# Reading a flat, mixed-charge loop site: side-chain swaps on a two-helix minibinder

The chemical problem here is a surface made of loops that asks for two things at once. The target, peptide-methionine (R)-S-oxide reductase from Chlorobium, offers greasy and aromatic residues (Pro47, Phe48, Trp53) right beside acidic ones (Asp54, Glu56). Small polar serines (Ser78, Ser80) lie to one side, and a lone hydrophobic residue, Leu147, sits at the edge. A binder has to cover the rings without stranding the acids.

Target sequence: MTRKTQTVKSYFSRSDTSKLNVPDAEWKELLSGALYEVARKGATEQPFTGKYWDNEECGTYFCALCGNTLFRSEAKFSSSSGWPSFFKTVRSNSVRYRKESSMEMEILCGRCGAHLGHLFHDGPPPMGRRFSINSIVLGFEADSLQL

The binder is a 69-residue minibinder that meets this site with two helices.

Starting binder sequence: SGGNLSPEEREEAFEMIAILNEQIEAVKKMLAEEAQSKAGNAAEILKYLWAIHQMLMGQRRALKRMLAQ

Modelled complex:
């Protein structure tokens, strides 16, 4: 019996917003290699390859690792970048920020600290923000009354 | 959810959406490949592929709205 399936289920919750302090070594055993490389080691998926960059369904995006709710579809916009792009989060603590350089701001999941992507200032008015997110670290739940 | 479309019109719309889905997937593959290209005209090609993708998405969106009435 592998520990990956049971432990991931133990940490996943769509409703719990409290911080998780799970070591990266434990995540490495629980996550697929591709997901671990992005979510814990900060790799970036190739543009235009992910599930969600052109997703137009109405619904809610959440952290694939821990279930933390991150974005609503109403905040999603088309950016031609090849990655999902959002102009705001669902809550102020949905994400955390970490400065990587003078020009780059990393976005982390507010609950489990997963690397999600980067914040840019070339987004739509009035705020000018673009949350550029890897598809692989997102799950999506469609609204039940959509076509 | 059927709106004013006849059963035949609904069947035709679903068939058109299936064709569009195939075309959209083909263009998405081209976008992914071209984004990794080192050719000097890669950016120009990406711009055209993006425009084609947007057109196909718009056509599919219109059909989906007709089916939702």
């Amino acid at each position: 019996m592998t520990r990956k399936t049971q432990t991931v289920k133990s940490y996943f919750s769509r409703s719990d917003t409290s911080k998780l302090n799970v070591p990266d070594a434990e995540w490495k055993e629980l996550l697929s290699g591709a997901l671990y490389e992005v979510a814990r080691k900060g790799a970036t998926e190739q543009p235009f390859t992910g599930k969600y960059w052109d997703n137009e369904e109405c619904g809610t995006y959440f952290c694939a690792l821990c279930g933390n709710t991150l974005f609503r579809s109403e905040a999603k916009f088309s950016s031609s970048s090849g990655w999902p792009s959002f102009f705001k989060t669902v809550r102020s603590n949905s994400v955390r920020y970490r400065k990587e350089s003078s020009m780059e701001m990393e976005i982390l999941c507010g609950r489990c600290g997963a690397h999600l992507g980067h914040l840019f200032h070339d987004g739509p008015p009035p705020m000018g923000r673009r949350f550029s997110i890897n598809s692989i670290v997102l799950g999506f739940e469609a609204d039940s009354l959509q076509l | 959810s059927g709106g004013n479309l006849s059963p035949e019109e609904r069947e035709e719309a679903f068939e058109m959406i299936a064709i569009l889905n195939e075309q959209i997937e083909a263009v998405k593959k081209m976008l992914a490949e071209e984004a990794q290209s080192k050719a000097g005209n890669a950016a120009e090609i990406l711009k055209y592929l993006w425009a084609i993708h947007q057109m196909l998405m718009g056509q599919r969106r219109a059909l989906k709205r007709m089916l939702a009435q």

In the starting model, helix 1 of the binder brings Lys28 to target Trp53 and Asp54, with a salt bridge to the acid. Binder Leu31, Ala32 and Ala35 cover target Phe48, with Leu31 also reaching Trp53 and Ala35 reaching Pro47. From helix 2, binder Trp50 touches target Phe48, Trp53, Ser78 and Ser80. Binder His53 contacts Trp53 and hydrogen-bonds to Asp54, Met57 lies against Asp54 and Glu56, Arg61 pairs with Glu56, and Ala68 meets Leu147.

Every structure and every verdict below comes from computation, not from the bench. Whether any of these designs really binds is unknown. Each variant is compared with the template, meaning the best design so far.

## Leu67Val

This mutation trims a side chain near the end of binder helix 2, and the variant scores level with the template. Leu67 has no lasting contact with the target in this model, and neither does Val67. Two contacts elsewhere disappear, binder Trp50 with target Ser78 and binder Ala68 with target Leu147, yet the ranking hardly moves. Swapping one hydrophobic residue for a slightly smaller one away from the contact surface is a mild change, which probably explains the result. The template keeps Leu67.

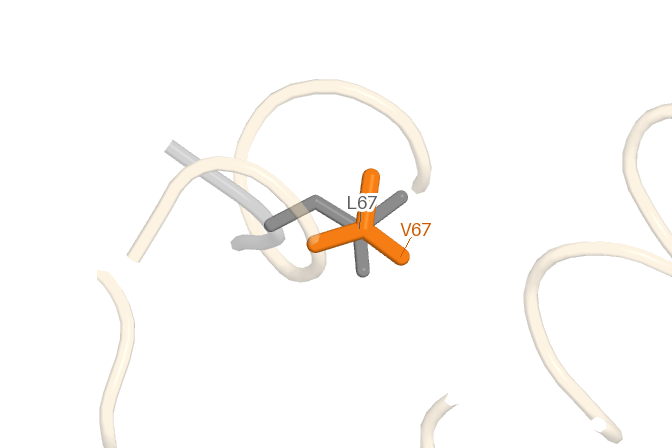
Close-up of Leu67Val on the binder, with the old side chain in gray and the new one in orange; no target residue is near enough to be drawn. In every panel, a dashed line is a polar contact in that particular model; the text goes by what most predictions agree on, which may be fewer bonds.

## Lys28His

Lys28 sits on binder helix 1, against target Trp53 and in a salt bridge with target Asp54. With histidine there, the variant is far less likely to bind, by the model. The prediction no longer places the binder reliably, so any contacts of His28 can't be read. A likely reason is charge: histidine is mostly neutral at ordinary pH, so it is a weaker partner for an acid than lysine. Lys28 stays in the template.

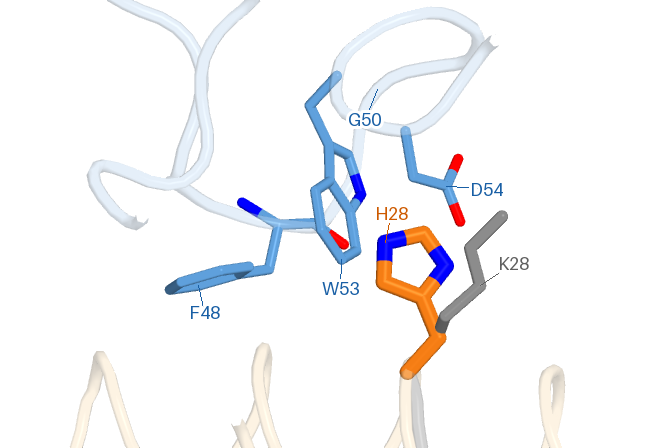
Close-up of Lys28His, with the variant laid onto the earlier design's pose, near target Phe48, Gly50, Trp53 and Asp54.

## Lys28Leu

The same position now receives a purely hydrophobic side chain, which could in principle suit the neighbouring target Trp53. It scores far below the template. Once more the binder has no dependable placement, and the contacts that Lys28 makes with target Trp53 and Asp54 have no readable replacement. Leucine can't carry a charge, so the probable cost is an acid left without its partner. The template still has Lys28.

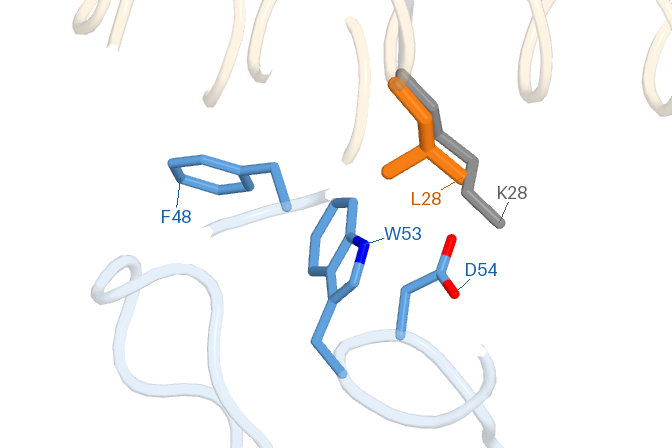
Close-up of Lys28Leu, with the variant laid onto the earlier design's pose, near target Phe48, Trp53 and Asp54.

## Ala68Leu

Here a small residue close to the end of binder helix 2 becomes a larger hydrophobic one, next to target Leu147. The variant scores above the template, a plain improvement, and becomes the new template. The contacts don't explain why: Leu68 is modelled as touching target Leu147 more lightly than Ala68 does. Elsewhere, binder Trp50 trades target Ser78 for its neighbour Ser79. Adding hydrophobic surface beside a leucine is reasonable chemistry, but this model doesn't show it paying off directly.

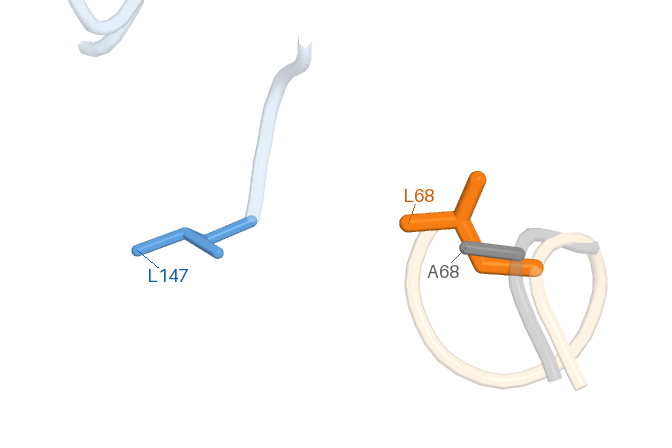
Close-up of Ala68Leu beside target Leu147.

## His53Val

His53, on binder helix 2, lies against target Trp53 and Asp54 and hydrogen-bonds to the acid. Replacing it with valine makes the modelled interaction much weaker. Val53 keeps only a faint contact with target Trp53 and none with Asp54, while binder Trp50 slips back from target Ser79 to Ser78. Valine has neither a ring nor a polar group, so it can't replace the hydrogen bond, and that is the likely source of the loss. His53 remains in the template.

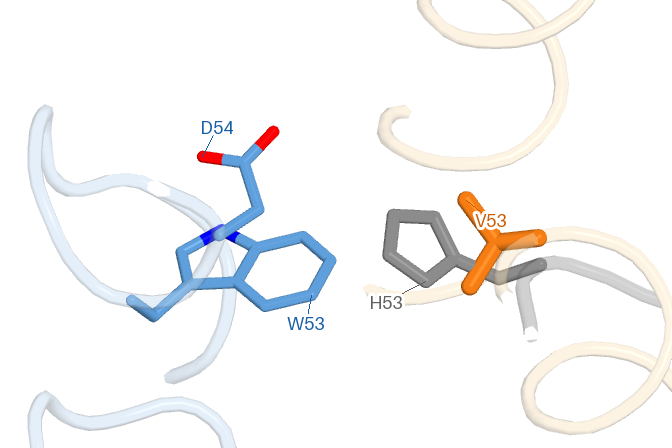
Close-up of His53Val near target Trp53 and Asp54.

## Ser6Thr

This mutation adds one methyl group in the loop ahead of binder helix 1. The model sees no real difference from the template. Neither Ser6 nor Thr6 has a lasting contact with the target, and the two residues are chemically close, so there is little reason to expect an effect. The template carries on with Ser6.

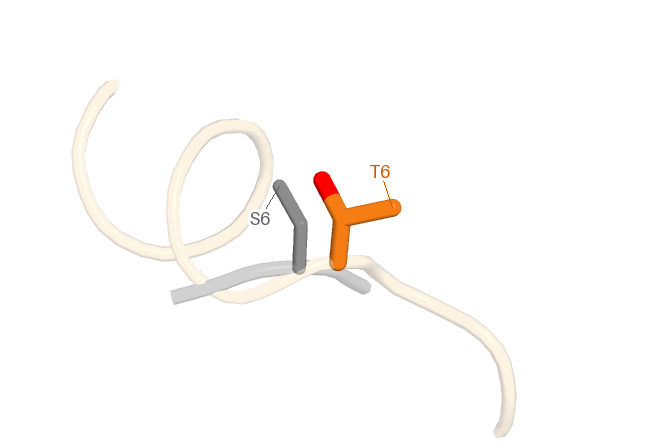
Close-up of Ser6Thr on the binder, with no target residue near enough to be drawn.

## Ala32Val/Ala35Pro/Met57Gln/Leu68Met

Four contact positions change together: two on binder helix 1 that cover target Phe48, one on helix 2 by target Asp54 and Glu56, and one near target Leu147. The combination is far less likely to bind, by the model, and the predicted position of the binder becomes unreliable. Proline is a poor fit inside a helix, so Ala35Pro is a natural suspect, but nothing here separates it from the other three mutations. The template keeps all four of its residues.

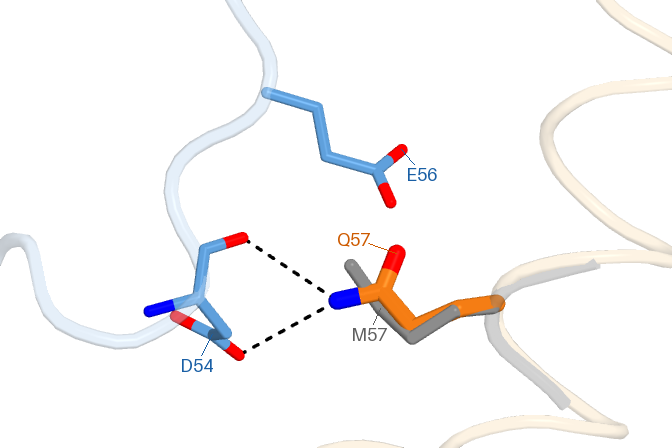
Close-up of Met57Gln, one of the four mutations, near target Asp54 and Glu56.

## Trp50Phe

Trp50 is the large aromatic residue on binder helix 2, spread over target Phe48, Trp53, Ser79 and Ser80. Exchanging it for phenylalanine leaves the score about where it was. Phe50 keeps target Phe48, Ser79 and Ser80 and gives up Trp53. Perhaps the smaller ring is enough because it is still aromatic and hydrophobic. A tie doesn't displace the template, so Trp50 stays.

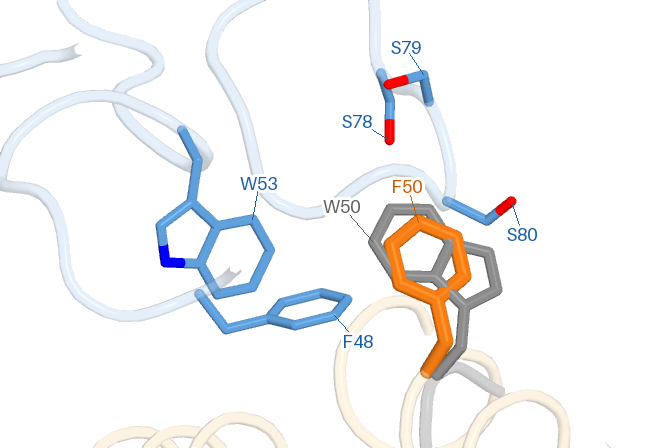
Close-up of Trp50Phe near target Phe48, Trp53, Ser78, Ser79 and Ser80.

## Ala13Lys/Lys38Ser/Trp50Phe/Arg65Gln

Trp50Phe returns, now with three mutations at positions that have no lasting contact with the target: Ala13 on helix 1, Lys38 in the loop and Arg65 on helix 2. Together they score plainly above the template, and this variant takes over as the new one.

The contacts give no ready explanation. Phe50 now touches only target Ser80, fewer neighbours than Trp50 has, and the other three positions stay clear of the target both before and after. Since Trp50Phe alone is neutral in the earlier background, the gain seems to need something from its companions, but which of them matters can't be told. From here on, the template has Lys13, Ser38, Phe50, Gln65 and Leu68.

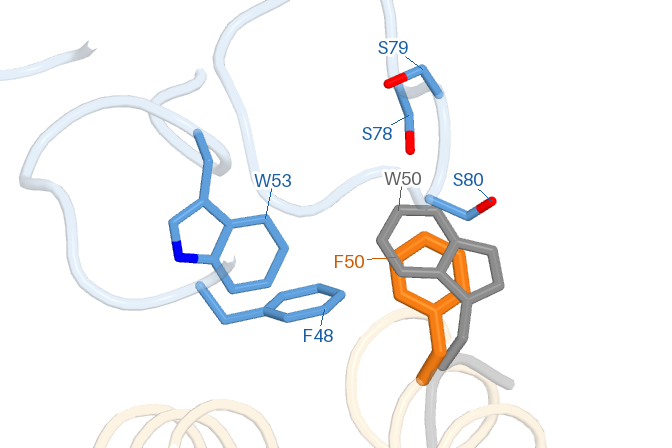
Close-up of Trp50Phe, one of the four mutations, near target Phe48, Trp53, Ser78, Ser79 and Ser80.

## His53Lys

Lysine at position 53 would bring a full positive charge towards target Asp54, in place of the histidine that hydrogen-bonds to it. The predicted interaction is much weaker than the template's, and the model loses a trustworthy placement for the binder. Charge alone, then, doesn't seem to be what this spot needs. Like valine, lysine lacks the flat ring that histidine can lay against target Trp53, which may be what is missed. His53 stays.

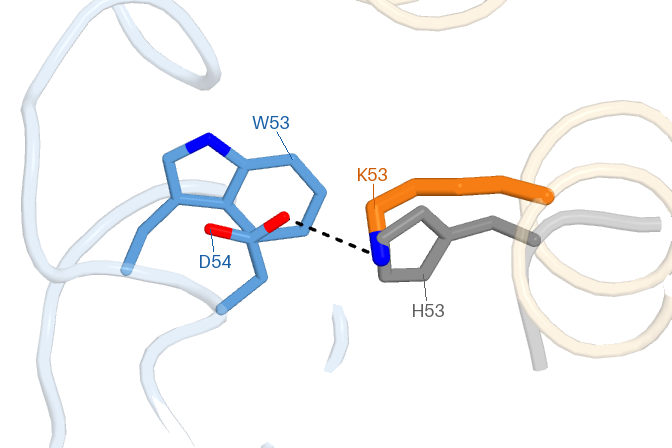
Close-up of His53Lys near target Trp53 and Asp54.

## Gly3Glu

A negative charge goes into the flexible start of the binder, ahead of helix 1. The variant ranks about even with the template. Residue 3 has no lasting contact with the target as glycine or as glutamate, so the added charge probably sits too far from the site to count. Gly3 is kept.

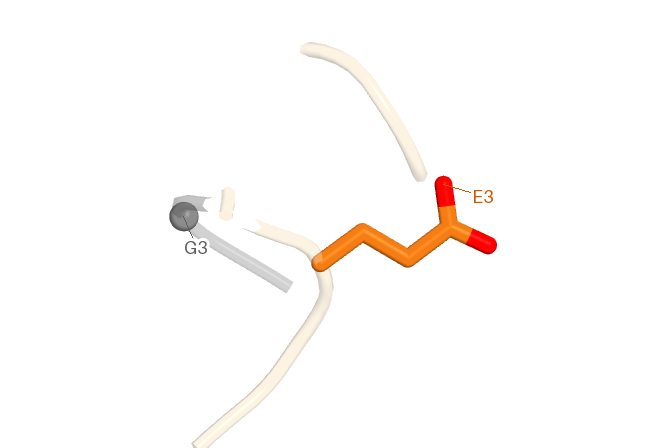
Close-up of Gly3Glu, with the old binder laid onto the new pose and no target residue near enough to be drawn.

## Lys28Gln/Leu31Tyr/Ala35Trp/Gln36Asn

All four mutations fall on the contact face of binder helix 1. In the template, Lys28 pairs with target Asp54, Leu31 covers target Phe48 and Trp53, Ala35 fits against Pro47 and Phe48, and Gln36 touches Gln46. The variant scores far below the template, with no reliable pose. Glutamine has no charge to offer Asp54, which agrees with the two single changes at position 28. The bulky rings at 31 and 35 may add to the trouble, but their share can't be isolated. The template is unchanged.

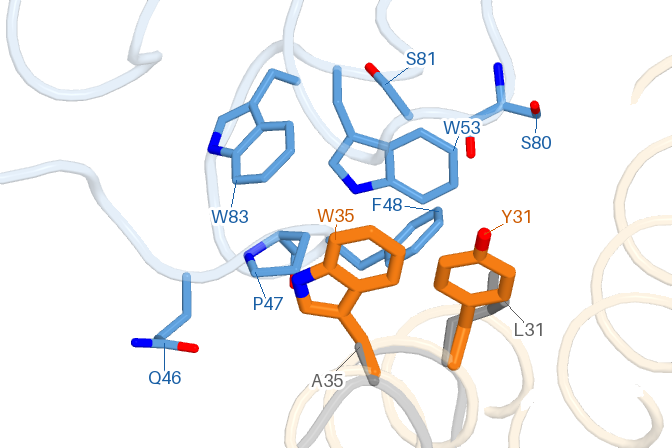
Close-up of Leu31Tyr and Ala35Trp, with the variant laid onto the earlier design's pose, near target Gln46, Pro47, Phe48, Trp53, Ser80, Ser81 and Trp83.

## Lys28Ala/Leu31Ala/Gln54Gly/Arg61His

This set shortens side chains on both helices. Lys28 and Arg61 are the template's salt-bridge partners for target Asp54 and Glu56, Leu31 covers Phe48 and Trp53, and Gln54 only grazes Ser78. The model rates the variant much less likely to bind and can't place it with confidence. Losing positive charge opposite two acids, along with hydrophobic cover over two rings, is a sensible reading, though the four effects remain tangled. All four original residues stay.

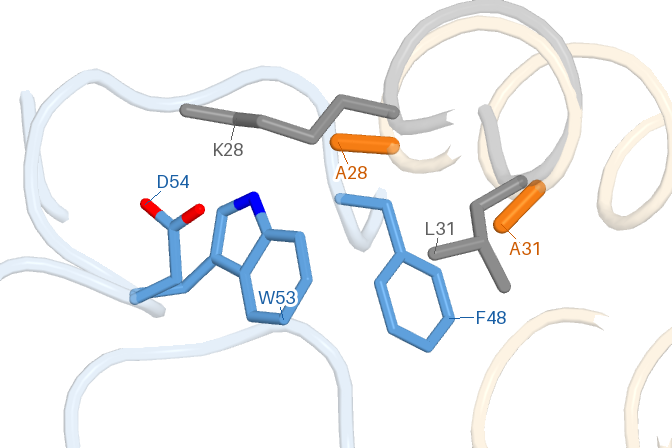
Close-up of Lys28Ala and Leu31Ala, with the variant laid onto the earlier design's pose, near target Phe48, Trp53 and Asp54.

## Leu31Met/Phe50Leu/His53Lys/Lys64Leu

Here His53Lys is joined by three changes to or between hydrophobic residues: Leu31Met over target Phe48 and Trp53, Phe50Leu by target Ser80, and Lys64Leu by target Leu147. The modelled interaction becomes far weaker, again without a settled pose. His53Lys does as badly on its own in this same template, so it could account for the result by itself. That leaves the other three unjudged, and the template as it was.

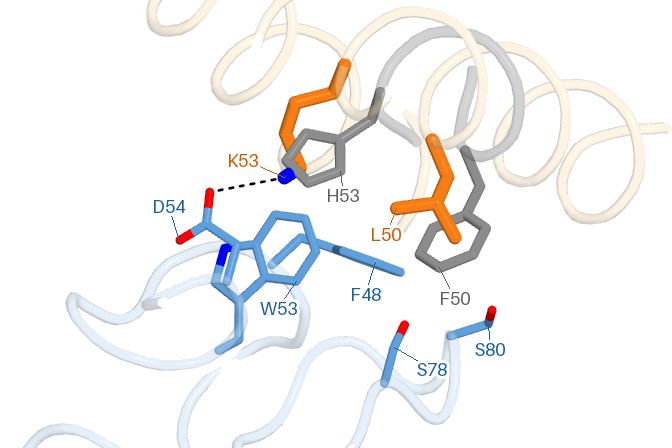
Close-up of Phe50Leu and His53Lys near target Phe48, Trp53, Asp54, Ser78 and Ser80.

## Tyr48Val

Tyr48 lies on binder helix 2 but has no lasting contact with the target. Changing it to valine gives a score on a par with the template. Val48 doesn't reach the target either, so the loss of an aromatic ring here probably costs the interface nothing. Tyr48 remains.

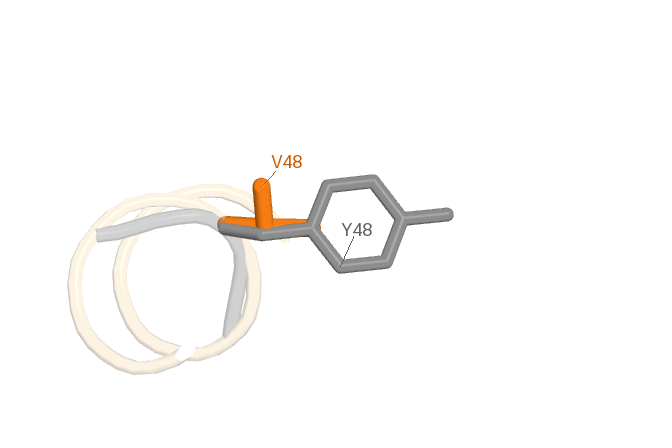
Close-up of Tyr48Val on the binder, with no target residue near enough to be drawn.

## Ile24Ala/Lys28Gln/Met57Arg/Leu68Ala

Two mutations fall on each helix. Ile24 lightly touches target Asp54, Lys28 forms its salt bridge there, Met57 sits against Asp54 and Glu56, and Leu68 now rests firmly on Leu147. The variant falls far below the template, and its pose can't be trusted. Arginine at 57 adds positive charge near two acids, yet the set as a whole still fails. The loss of charge at position 28 is a likely contributor, given the single changes there. The template holds.

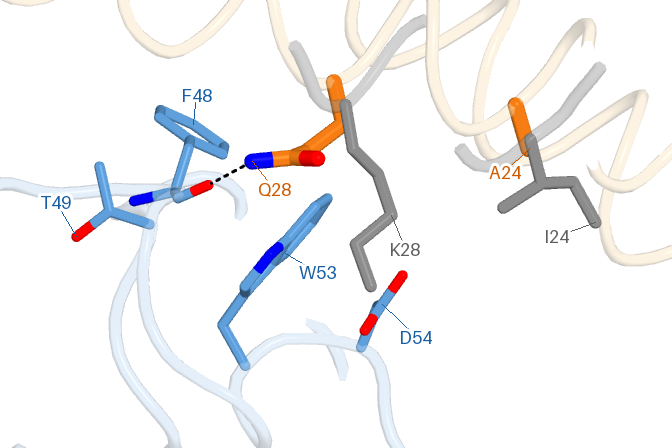
Close-up of Ile24Ala and Lys28Gln near target Phe48, Thr49, Trp53 and Asp54.

## Ile24Thr/Met57Ile/Arg61His/Leu67Pro

Lys28 and His53 are untouched in this set, but the variant is still much less likely to bind, by the model. This time the new contacts can be read. Thr24 and His61 have no lasting contact, so the salt bridge to target Glu56 is gone. Ile57 keeps only a slight touch on Glu56, and Pro67 loses the contact that Leu67 makes with target Leu147. Unmutated Leu68 loses Leu147 too. The weaker hold on Glu56 and Leu147 fits the drop, but no single mutation can be blamed. The template stands.

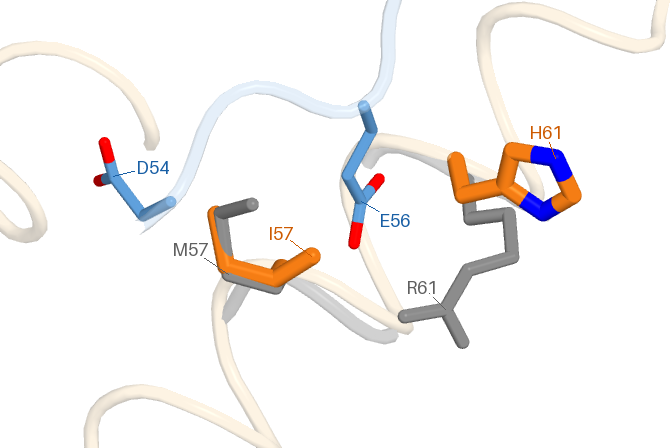
Close-up of Met57Ile and Arg61His near target Asp54 and Glu56.

## The best design

The overall best is the Ala13Lys/Lys38Ser/Trp50Phe/Arg65Gln variant, built on Ala68Leu. It scores far above the starting design, and its interface is predicted with confidence.

Best binder sequence: SGGNLSPEEREEKFEMIAILNEQIEAVKKMLAEEAQSSAGNAAEILKYLFAIHQMLMGQRRALKQMLLQ

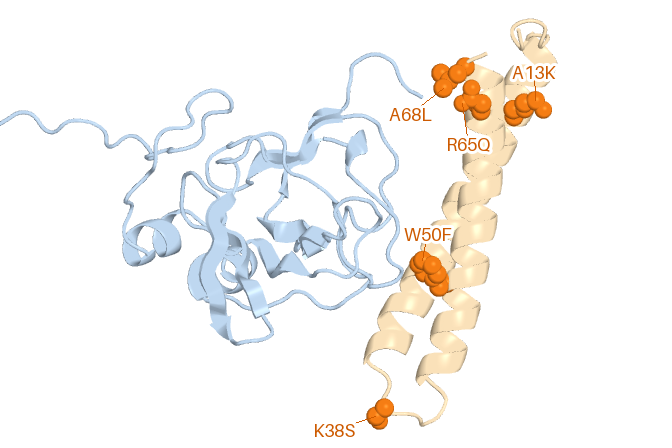
The whole final complex, with the target in pale blue, the binder in pale orange, and the side chains that differ from the start shown as orange spheres.

## What this target wants from a binder

The predictions favor a positively charged lysine at binder position 28, facing target Asp54 and Trp53. Histidine and leucine each fail there alone, and glutamine and alanine fail in company. They favor histidine at position 53, where neither a greasy valine nor a charged lysine will do. A ring that can also hydrogen-bond seems to suit the spot between target Trp53 and Asp54.

Other advice is less certain, because the mutations came in groups. Keeping Leu31, Ala32 and Ala35 over target Phe48 looks wise, as does keeping Met57 and Arg61 near Glu56, since every set that disturbs them does badly. Position 50 tolerates phenylalanine in place of tryptophan, while leucine has been tried only beside the harmful His53Lys. Near target Leu147, leucine at 68 is favored over alanine, though the contacts don't say why.

Away from the interface, small changes such as Ser6Thr, Gly3Glu and Tyr48Val make little difference, yet the gain that came with mutations at 13, 38 and 65 shows that such positions can't be dismissed. What to avoid is clearer: removing the charge at 28, replacing His53, and changing several contact residues at once, which sinks the prediction and hides the cause.